Engineer: The target is a DUF86 domain-containing protein from Maricaulaceae.

Target sequence: MSRRSDHDWLADVLAEATLLASAIDTVSIAQFRDDPILQRAVQHKLQTIGEAAGKTSDETLAAIPDVPWPQVRGMRNRIVHGYFGIDPKTIWRTAVEEVPALAKAVRAYLDRNA

Starting nanobody, numbered sequentially along the chain: EVQLVESGGGLVQPGGSLRLSCAASGVTGVPIYMGWFRQAPGKGREFVATHSNYRGTGRTNYADSVKGRFTISRDNAGNSVYLQMNSLRAEDTAVYYCLFHEPIPGRPFSAGKYWGQGTQVTVSS

The predicted pose of the binder on its target:
């Protein structure tokens, strides 16, 4: 019997997204481009978010329709198997712009379904 | 701007069938997530059926209350999504809404998110 629920997987998404947003909060694109260690850390957290979303059922994800879940689920593969590697600007933009919106939507869902 | 128009609703007797359509206009990419949701009087909007095409592996999902009776499908050429509803019951009475997500180039976590205005389905003996 599985010991992880959809709520647990979404809590993982929220936790990872929150940590990522905090880590990148004051980082400019220029700083990000010059910091390959930070680039890899951010990539890893995006992959982790995508993996947790991938383990969450479609029915639960459908209750959060503002999040583009197919794209979130595919993040690991987009990062790992990108044709020429991952453009740092795309990674930075995702972390700065999209991850906070994802965290907000998941938090609201979890608060409503505590 | 993308607009979604639902059609195909109406009044039907229990056990009957209806086919809903949702046509998108103004779409600039191929939608990768589509769904049908419904809202009965005095209730919240609830999930009915979704279709997603993640990396060519189309996935459909249905609410337990409609499994075996409803079928979601799509027409990629027309940017349309359909809901075939068979063996309709009084509890299926609701306004049915479609939802589209379209990809935004260069933004792998983002999508344009659009809801239709709804079409009424009434199942009454």
């Amino acid at each position: 019997m599985s010991r992880r629920s959809d709520h647990d997987w979404l809590a993982d998404v929220l936790a990872e997204a929150t940590l990522l947003a905090s880590a990148i909060d004051t980082v400019s694109i220029a700083q990000f481009r010059d910091d390959p260690i930070l680039q890899r850390a951010v990539q890893h957290k995006l992959q982790t978010i995508g993996e947790a979303a991938g383990k969450t059922s479609d029915e639960t994800l459908a209750a959060i329709p503002d999040v583009p879940w197919p794209q979130v689920r595919g993040m690991r593969n987009r990062i790992v198997h990108g044709y020429f590697g991952i453009d740092p600007k795309t990674i930075w933009r995702t972390a700065v712009e999209e991850v906070p919106a994802l965290a907000k939507a998941v938090r609201a869902y979890l608060d409503r379904n505590a | 701007e993308v607009q979604l128009v639902e059609s195909g609703g109406g009044l039907v007797q229990p056990g009957g069938s209806l086919r809903l359509s949702c046509a998108a206009s103004g779409v600039t990419g191929v939608p990768i997530y589509m769904g049908w949701f419904r809202q009965a009087p005095g209730k919240g909007r609830e999930f009915v059926a979704t279709h997603s095409n993640y990396r060519g592996t189309g996935r459909t999902n249905y609410a337990d209350s409609v499994k075996g009776r409803f079928t979601i499908s799509r027409d990629n050429a027309g940017n349309s999504v359909y809901l075939q509803m068979n063996s309709l019951r009084a509890e299926d009475t609701a306004v049915y809404y479609c939802l589209f997500h379209e990809p935004i180039p260069g933004r792998p976590f983002s999508a344009g998110k659009y809801w239709g205005q709804g079409t009424q389905v009434t199942v009454s003996s």

Analyst: Every structure and binding outcome here is predicted rather than measured.

Engineer: The first step is K113→N. In the binder's CDR3, K113 rests against target D66 and hydrogen-bonds to its backbone. True or false: this replacement would boost affinity.

Analyst: False; predicted affinity goes down, and the starting design remains our reference. No reliable bound arrangement emerges. Asparagine may be too short to lie along D66.

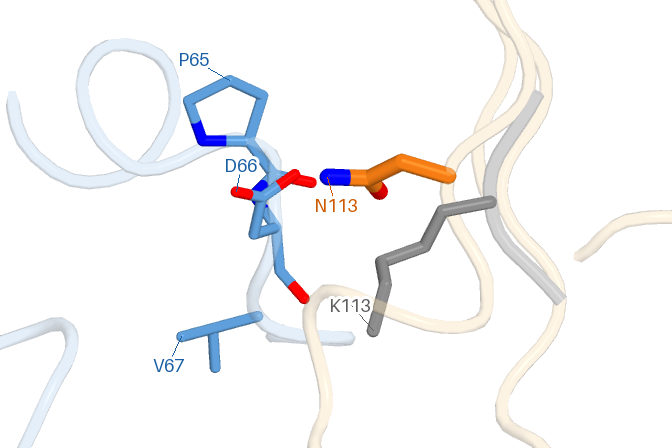
K113→N overlaid on the earlier pose near target P65, D66 and V67, with the old side chain gray, the new one orange and target residues blue. These views use one predicted model apiece and draw its polar contacts as dashes; some don't hold up in repeat predictions, and the text doesn't count them.

Engineer: Next is Y54→W + H101→K + P108→H + S110→N. In CDR2, Y54 touches target P70 and G74 and hydrogen-bonds to N77. In CDR3, H101 bonds to the target's P65 backbone, P108 contacts target M75, R78 and T90, and the P108 and S110 backbones bond to target Q71. True or false: this variant would outperform the reference.

Analyst: False, it is predicted to underperform. Its placement is uncertain. Bulkier side chains may crowd the interface, but no single replacement can be blamed.

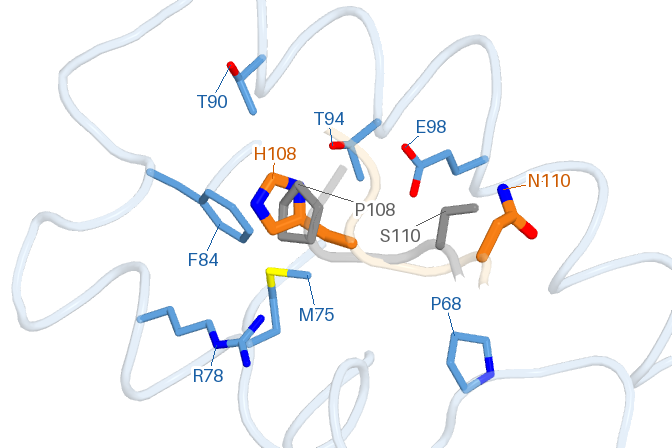
P108→H and S110→N near target M75, R78, T90 and E98.

Engineer: CDR3's F109 nestles among target L46, V72, M75, T94, E98 and V99. Is binding lost with F109→P?

Analyst: Yes, predicted binding declines, with no dependable docking. Proline probably cannot fill this largely hydrophobic pocket, and it also constrains the loop's backbone.

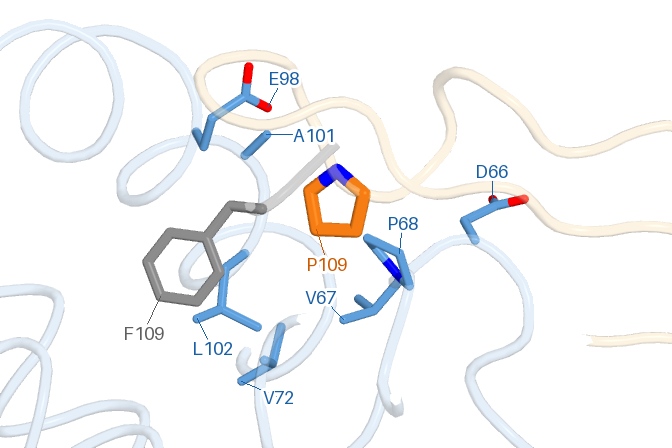
F109→P overlaid on the earlier pose near target P68, V72, E98 and L102.

Engineer: Take T50→S + G106→A + R107→Q + S110→A. Binder T50 and G106 graze target A62 and T90, respectively. R107 forms a salt bridge with target E97 while lying against the like-charged R93, and S110's backbone bonds to target Q71. Does this strengthen or weaken the complex?

Analyst: It weakens the modelled complex and leaves its geometry unclear. Glutamine cannot keep the salt bridge, which may matter, though that replacement is not isolated.

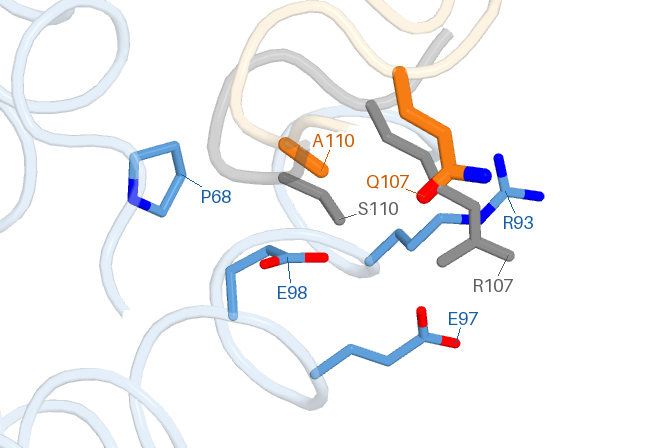
R107→Q and S110→A near target P68, R93, E97 and E98.

Engineer: Binder P108 sits against target M75, R78 and T90, with a backbone bond to Q71. How does P108→L alter the interaction?

Analyst: The predicted interaction is greatly enhanced, and this becomes the reference. L108 contacts target M75, T90 and T94, and its backbone bonds to both Q71 and E98. Leucine offers a larger nonpolar side chain and the backbone NH that proline lacks, and both plausibly help. Elsewhere, binder S52 meets target P70, F109 stops packing against target E98, and K113 loses its bond to target D66.

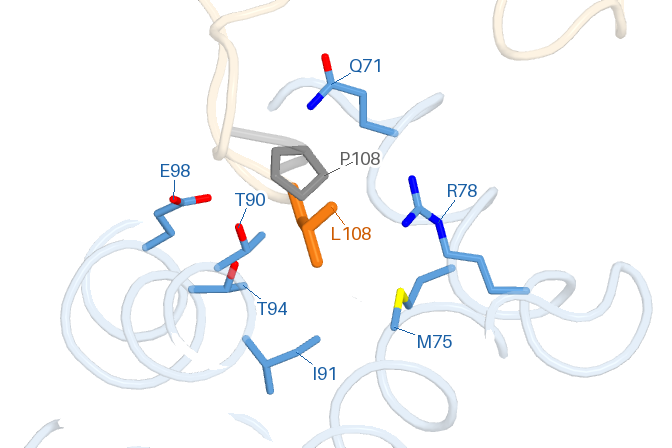
P108→L among target Q71, M75, T90, T94 and E98.

Engineer: Now Y54→F + R55→E + P103→L + G112→Y. Binder Y54 contacts target P70, Q71 and G74 and hydrogen-bonds to R78, whose charge lies near the binder's R55. In CDR3, P103 brushes target Q71, and G112 has no stable contact. Could this weaken the interaction?

Analyst: Yes, it is expected to weaken it greatly. F54 touches target P70, Q71 and R78 without the hydrogen bond, and E55 finds no partner. Binder L108 gains a backbone bond to target R78, and F109 regains target E98. The lost hydroxyl may contribute, but these contacts do not explain so large a drop.

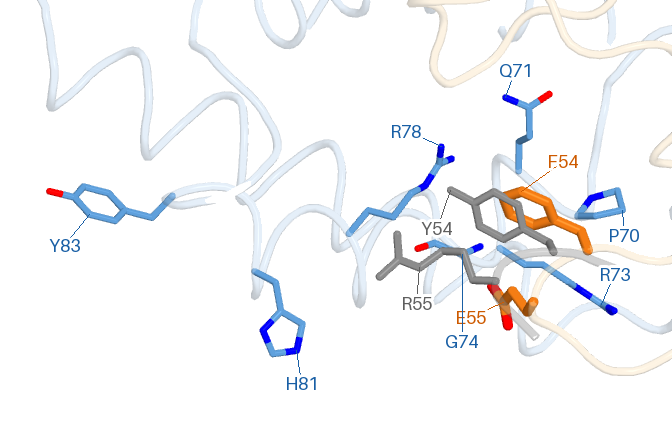
Y54→F and R55→E near target P70, Q71, G74 and R78.

Engineer: Consider N53→D + T57→I + F109→L. CDR2's N53 and T57 make no lasting contact. F109 touches target L46, I49, V72, M75, T94, V99 and L102, with a backbone bond to E98. True or false: these would boost affinity.

Analyst: True, predicted affinity goes up, and all three join the reference. L109 keeps the bond and contacts target V72, M75, T94 and E98, while D53 and I57 stay unengaged. Binder L99 reaches target P65, R107's backbone bonds to target Q71, and Y54 leaves target G74. A smaller pocket residue may let the loop settle better, though the CDR2 replacements could act indirectly.

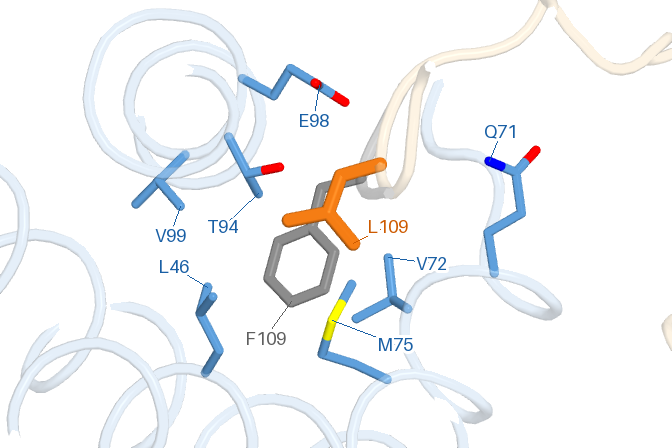
F109→L among target L46, V72, M75, T94 and E98.

Engineer: CDR1's Y33 lies against target P70. True or false: Y33→I would outperform the reference.

Analyst: False, it is predicted to fall far short. I33 still touches target P70, now joined by binder I32. L109 gains target V99 and K113 forms a salt bridge with target D66, but L99 loses target P65 and L108 loses target M75. Tyrosine's flat ring may seat against proline better than a branched chain does.

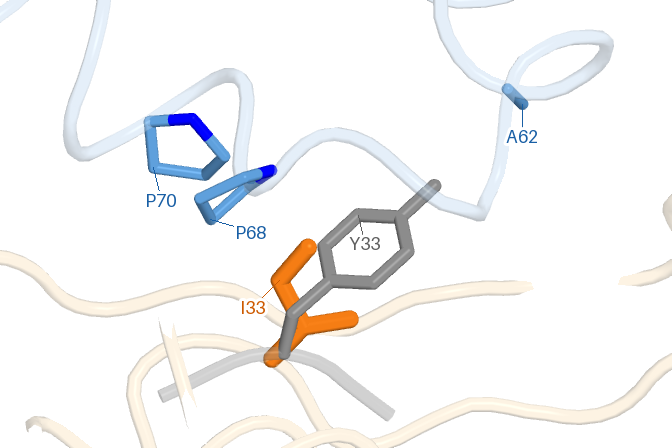
Y33→I near target A62, P68 and P70.

Engineer: Binder Y54 touches target P70 and Q71 and hydrogen-bonds to R78. Is binding lost with Y54→F alone?

Analyst: Yes, computed binding declines. The ring shifts to target G74 and R78, and binder L99 loses target P65. The likely cost is giving up a polar link to R78 with nothing in its place.

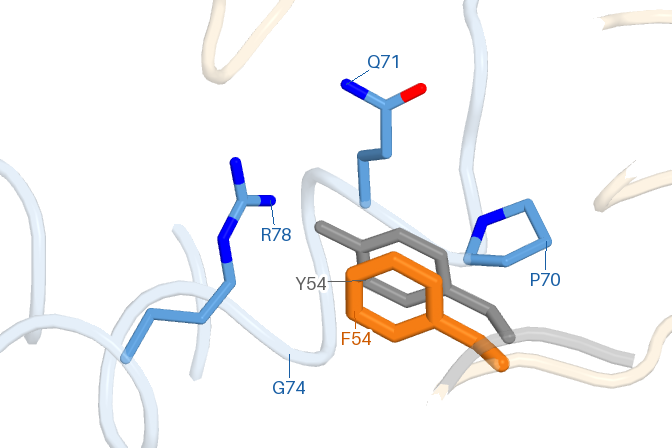
Y54→F near target P70, Q71, G74 and R78.

Engineer: Next is R59→K + S110→I + K113→Y. CDR2's R59 forms a salt bridge with target D58, near the like-charged R73. Binder S110 bonds through its backbone to target Q71 and E98, and its side chain touches and hydrogen-bonds to E98. Binder K113 rests on target D66. Does this strengthen or weaken the complex?

Analyst: It greatly weakens the modelled complex, so the reference stands. K59 keeps the salt bridge, Y113 stays against target D66, and L109 gains target V99. I110 holds on to target Q71 and still touches E98, but loses both bonds to that glutamate. This is the likeliest cost, since isoleucine has no hydroxyl to offer a carboxylate, though the three replacements are not separated.

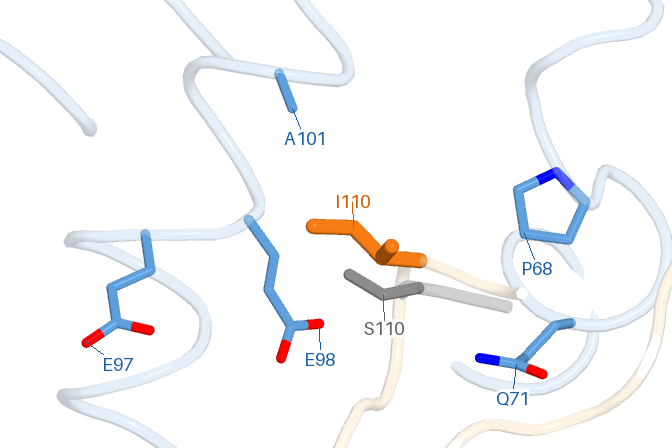
S110→I near target P68, Q71, E97 and E98.

Engineer: Binder R55 presses against target R78, positive beside positive. How does R55→E alter the interaction?

Analyst: It leaves the predicted interaction about the same, so it is not kept. E55 touches R78 without forming a salt bridge, which may be why reversing the charge brings no clear gain.

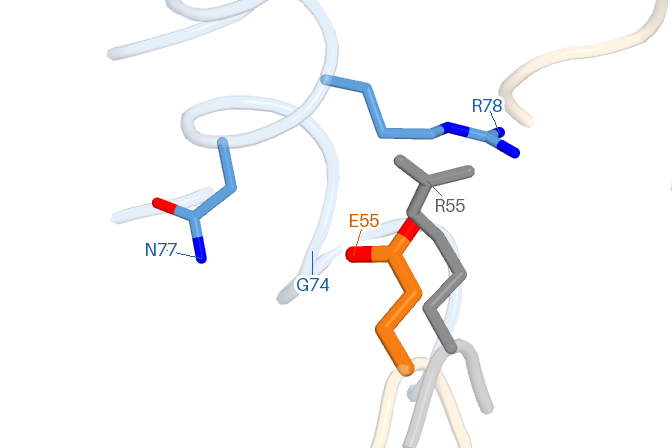
R55→E near target G74, N77 and R78.

Engineer: Take Y54→F + R55→E + G58→V + G112→Y. Binder Y54 lies on target P70 and Q71 and hydrogen-bonds to R78, which binder R55 also touches. CDR2's G58 and CDR3's G112 have no lasting partners. Could this weaken the interaction?

Analyst: Unlikely; it is expected to strengthen it, and all four join the reference. F54 stays on target P70 and Q71, and E55 now forms a salt bridge with target R78. That charge pair may take over from the tyrosine's hydrogen bond. Neither replacement helps alone, however, and both appear in an earlier variant that fares far worse, so context evidently matters. V58 and Y112 make no regular contact but could reshape their loops.

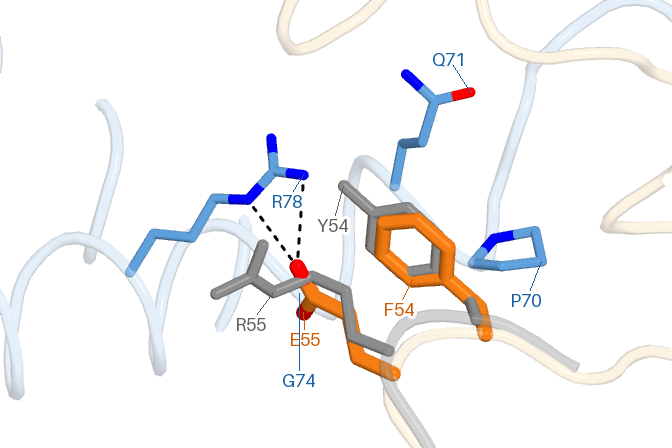
Y54→F and R55→E beside target P70, Q71, G74 and R78.

Engineer: Now Y33→F + F54→W + L109→Q + A111→P. Binder Y33 touches target P70, F54 touches target P70 and Q71, and CDR3's A111 rests on target P68. L109 sits among target V72, M75, T94 and E98, with a backbone bond to E98. True or false: these would boost affinity.

Analyst: False; predicted affinity drops sharply, and the binder has no trustworthy placement. A polar glutamine in the hydrophobic pocket and a proline stiffening the loop are both plausible causes, but this step cannot single out any of the four.

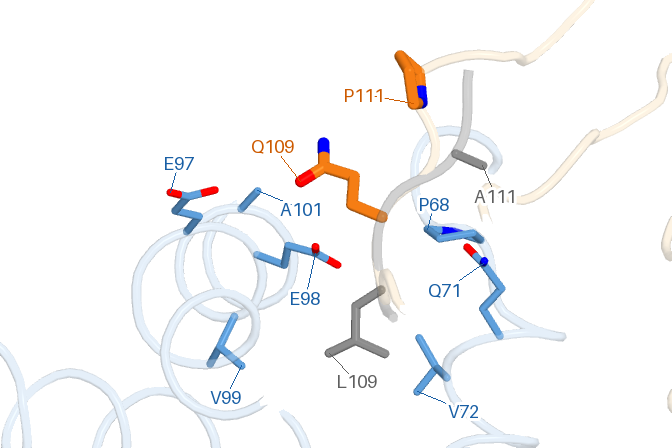
L109→Q and A111→P near target P68, V72, E98 and V99.

Engineer: Consider S52→G + F54→I + R59→Y + P103→T. Binder S52 and P103 skim target P70 and Q71, respectively, and F54 lies against both. R59 leans on target R73 and forms a salt bridge with D58. True or false: this variant would outperform the reference.

Analyst: False, it is predicted to underperform by a wide margin, with no settled binding mode. Removing the ring at 54 and the charge at 59 may loosen CDR2's hold, although their separate effects are unknown.

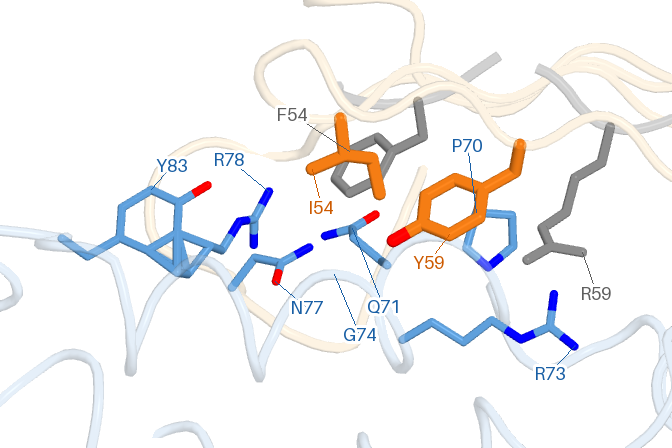
F54→I and R59→Y near target P70, Q71, R73 and R78.

Engineer: Next is H101→I + L108→Q + L109→G + A111→L. Binder H101 bonds to the target's P65 backbone, and A111 touches target P68. L108 contacts target M75, R78, I86, T90 and T94, while L109 occupies the pocket by target V72 and M75. Both leucines also make backbone bonds to target E98. Is binding lost?

Analyst: Yes, computed binding declines steeply, and the arrangement is too uncertain to read contacts from. Losing both leucines probably strips out the interface's hydrophobic center, though the other replacements may add to the damage.

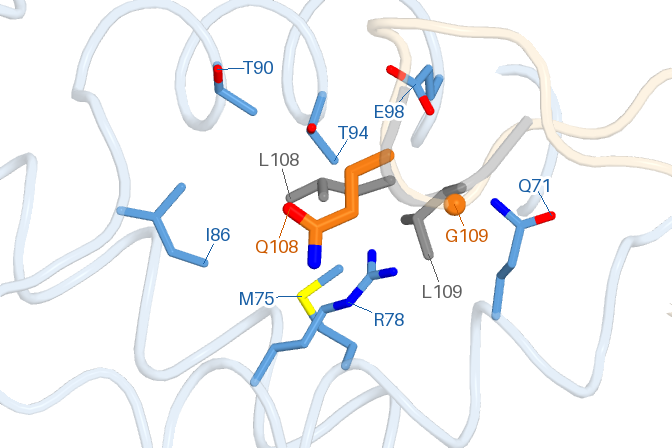
L108→Q and L109→G overlaid on the earlier pose near target M75, I86, T90, T94 and E98.

Engineer: CDR1's V30 has no stable contact with the target. Does V30→R strengthen or weaken the complex?

Analyst: Neither, in the prediction, and the reference stays. R30 finds no partner either, so the position probably lies too far from the target for its charge to matter much.

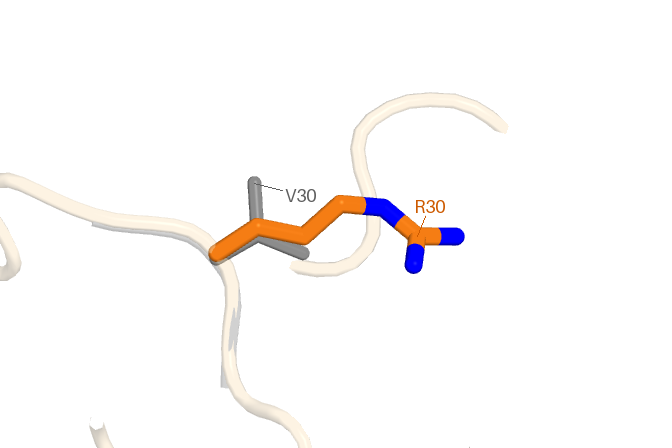
V30→R, with no target residue close enough to be drawn.

Engineer: Which design is best overall?

Analyst: The one carrying N53→D + Y54→F + R55→E + T57→I + G58→V + P108→L + F109→L + G112→Y. It is predicted to bind far better than the start, and its interface is modelled with confidence.

Final sequence: EVQLVESGGGLVQPGGSLRLSCAASGVTGVPIYMGWFRQAPGKGREFVATHSDFEGIVRTNYADSVKGRFTISRDNAGNSVYLQMNSLRAEDTAVYYCLFHEPIPGRLLSAYKYWGQGTQVTVSS

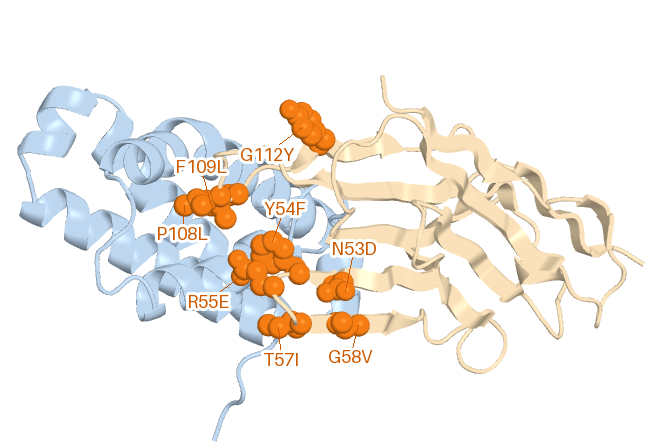
The whole final complex, with the target pale blue, the binder pale orange and the side chains that differ from the start as orange spheres.

Engineer: What does this target want from a binder?

Analyst: The predictions favor a CDR3 with leucines at 108 and 109, covering the target surface formed by V72, M75, I86, T90 and T94. Polar contacts surround them: backbone bonds to target Q71 and E98, a serine at 110 whose hydroxyl meets E98, and an arginine at 107 paired with target E97 and E98. Binder H101, K113 and A111 follow the target's loop at P65, D66 and P68.

Outside CDR3, they favor tyrosine at 33 and an aromatic ring at 54 against target P70, plus a polar partner for target R78, either tyrosine at 54 or, in a suitable context, glutamate at 55. The best design also keeps a positive charge at 59 facing target D58, with framework F37 and W115 on target P65 and framework F47 on target E59 and A62.

They disfavor proline at binder 108 or 109, isoleucine at 33, asparagine at 113, and removing the hydroxyl at 54 without another partner for R78. Less certainly, since these come only in combinations, they argue against polar residues at 108 or 109, glycine at 109, and giving up R107 or S110.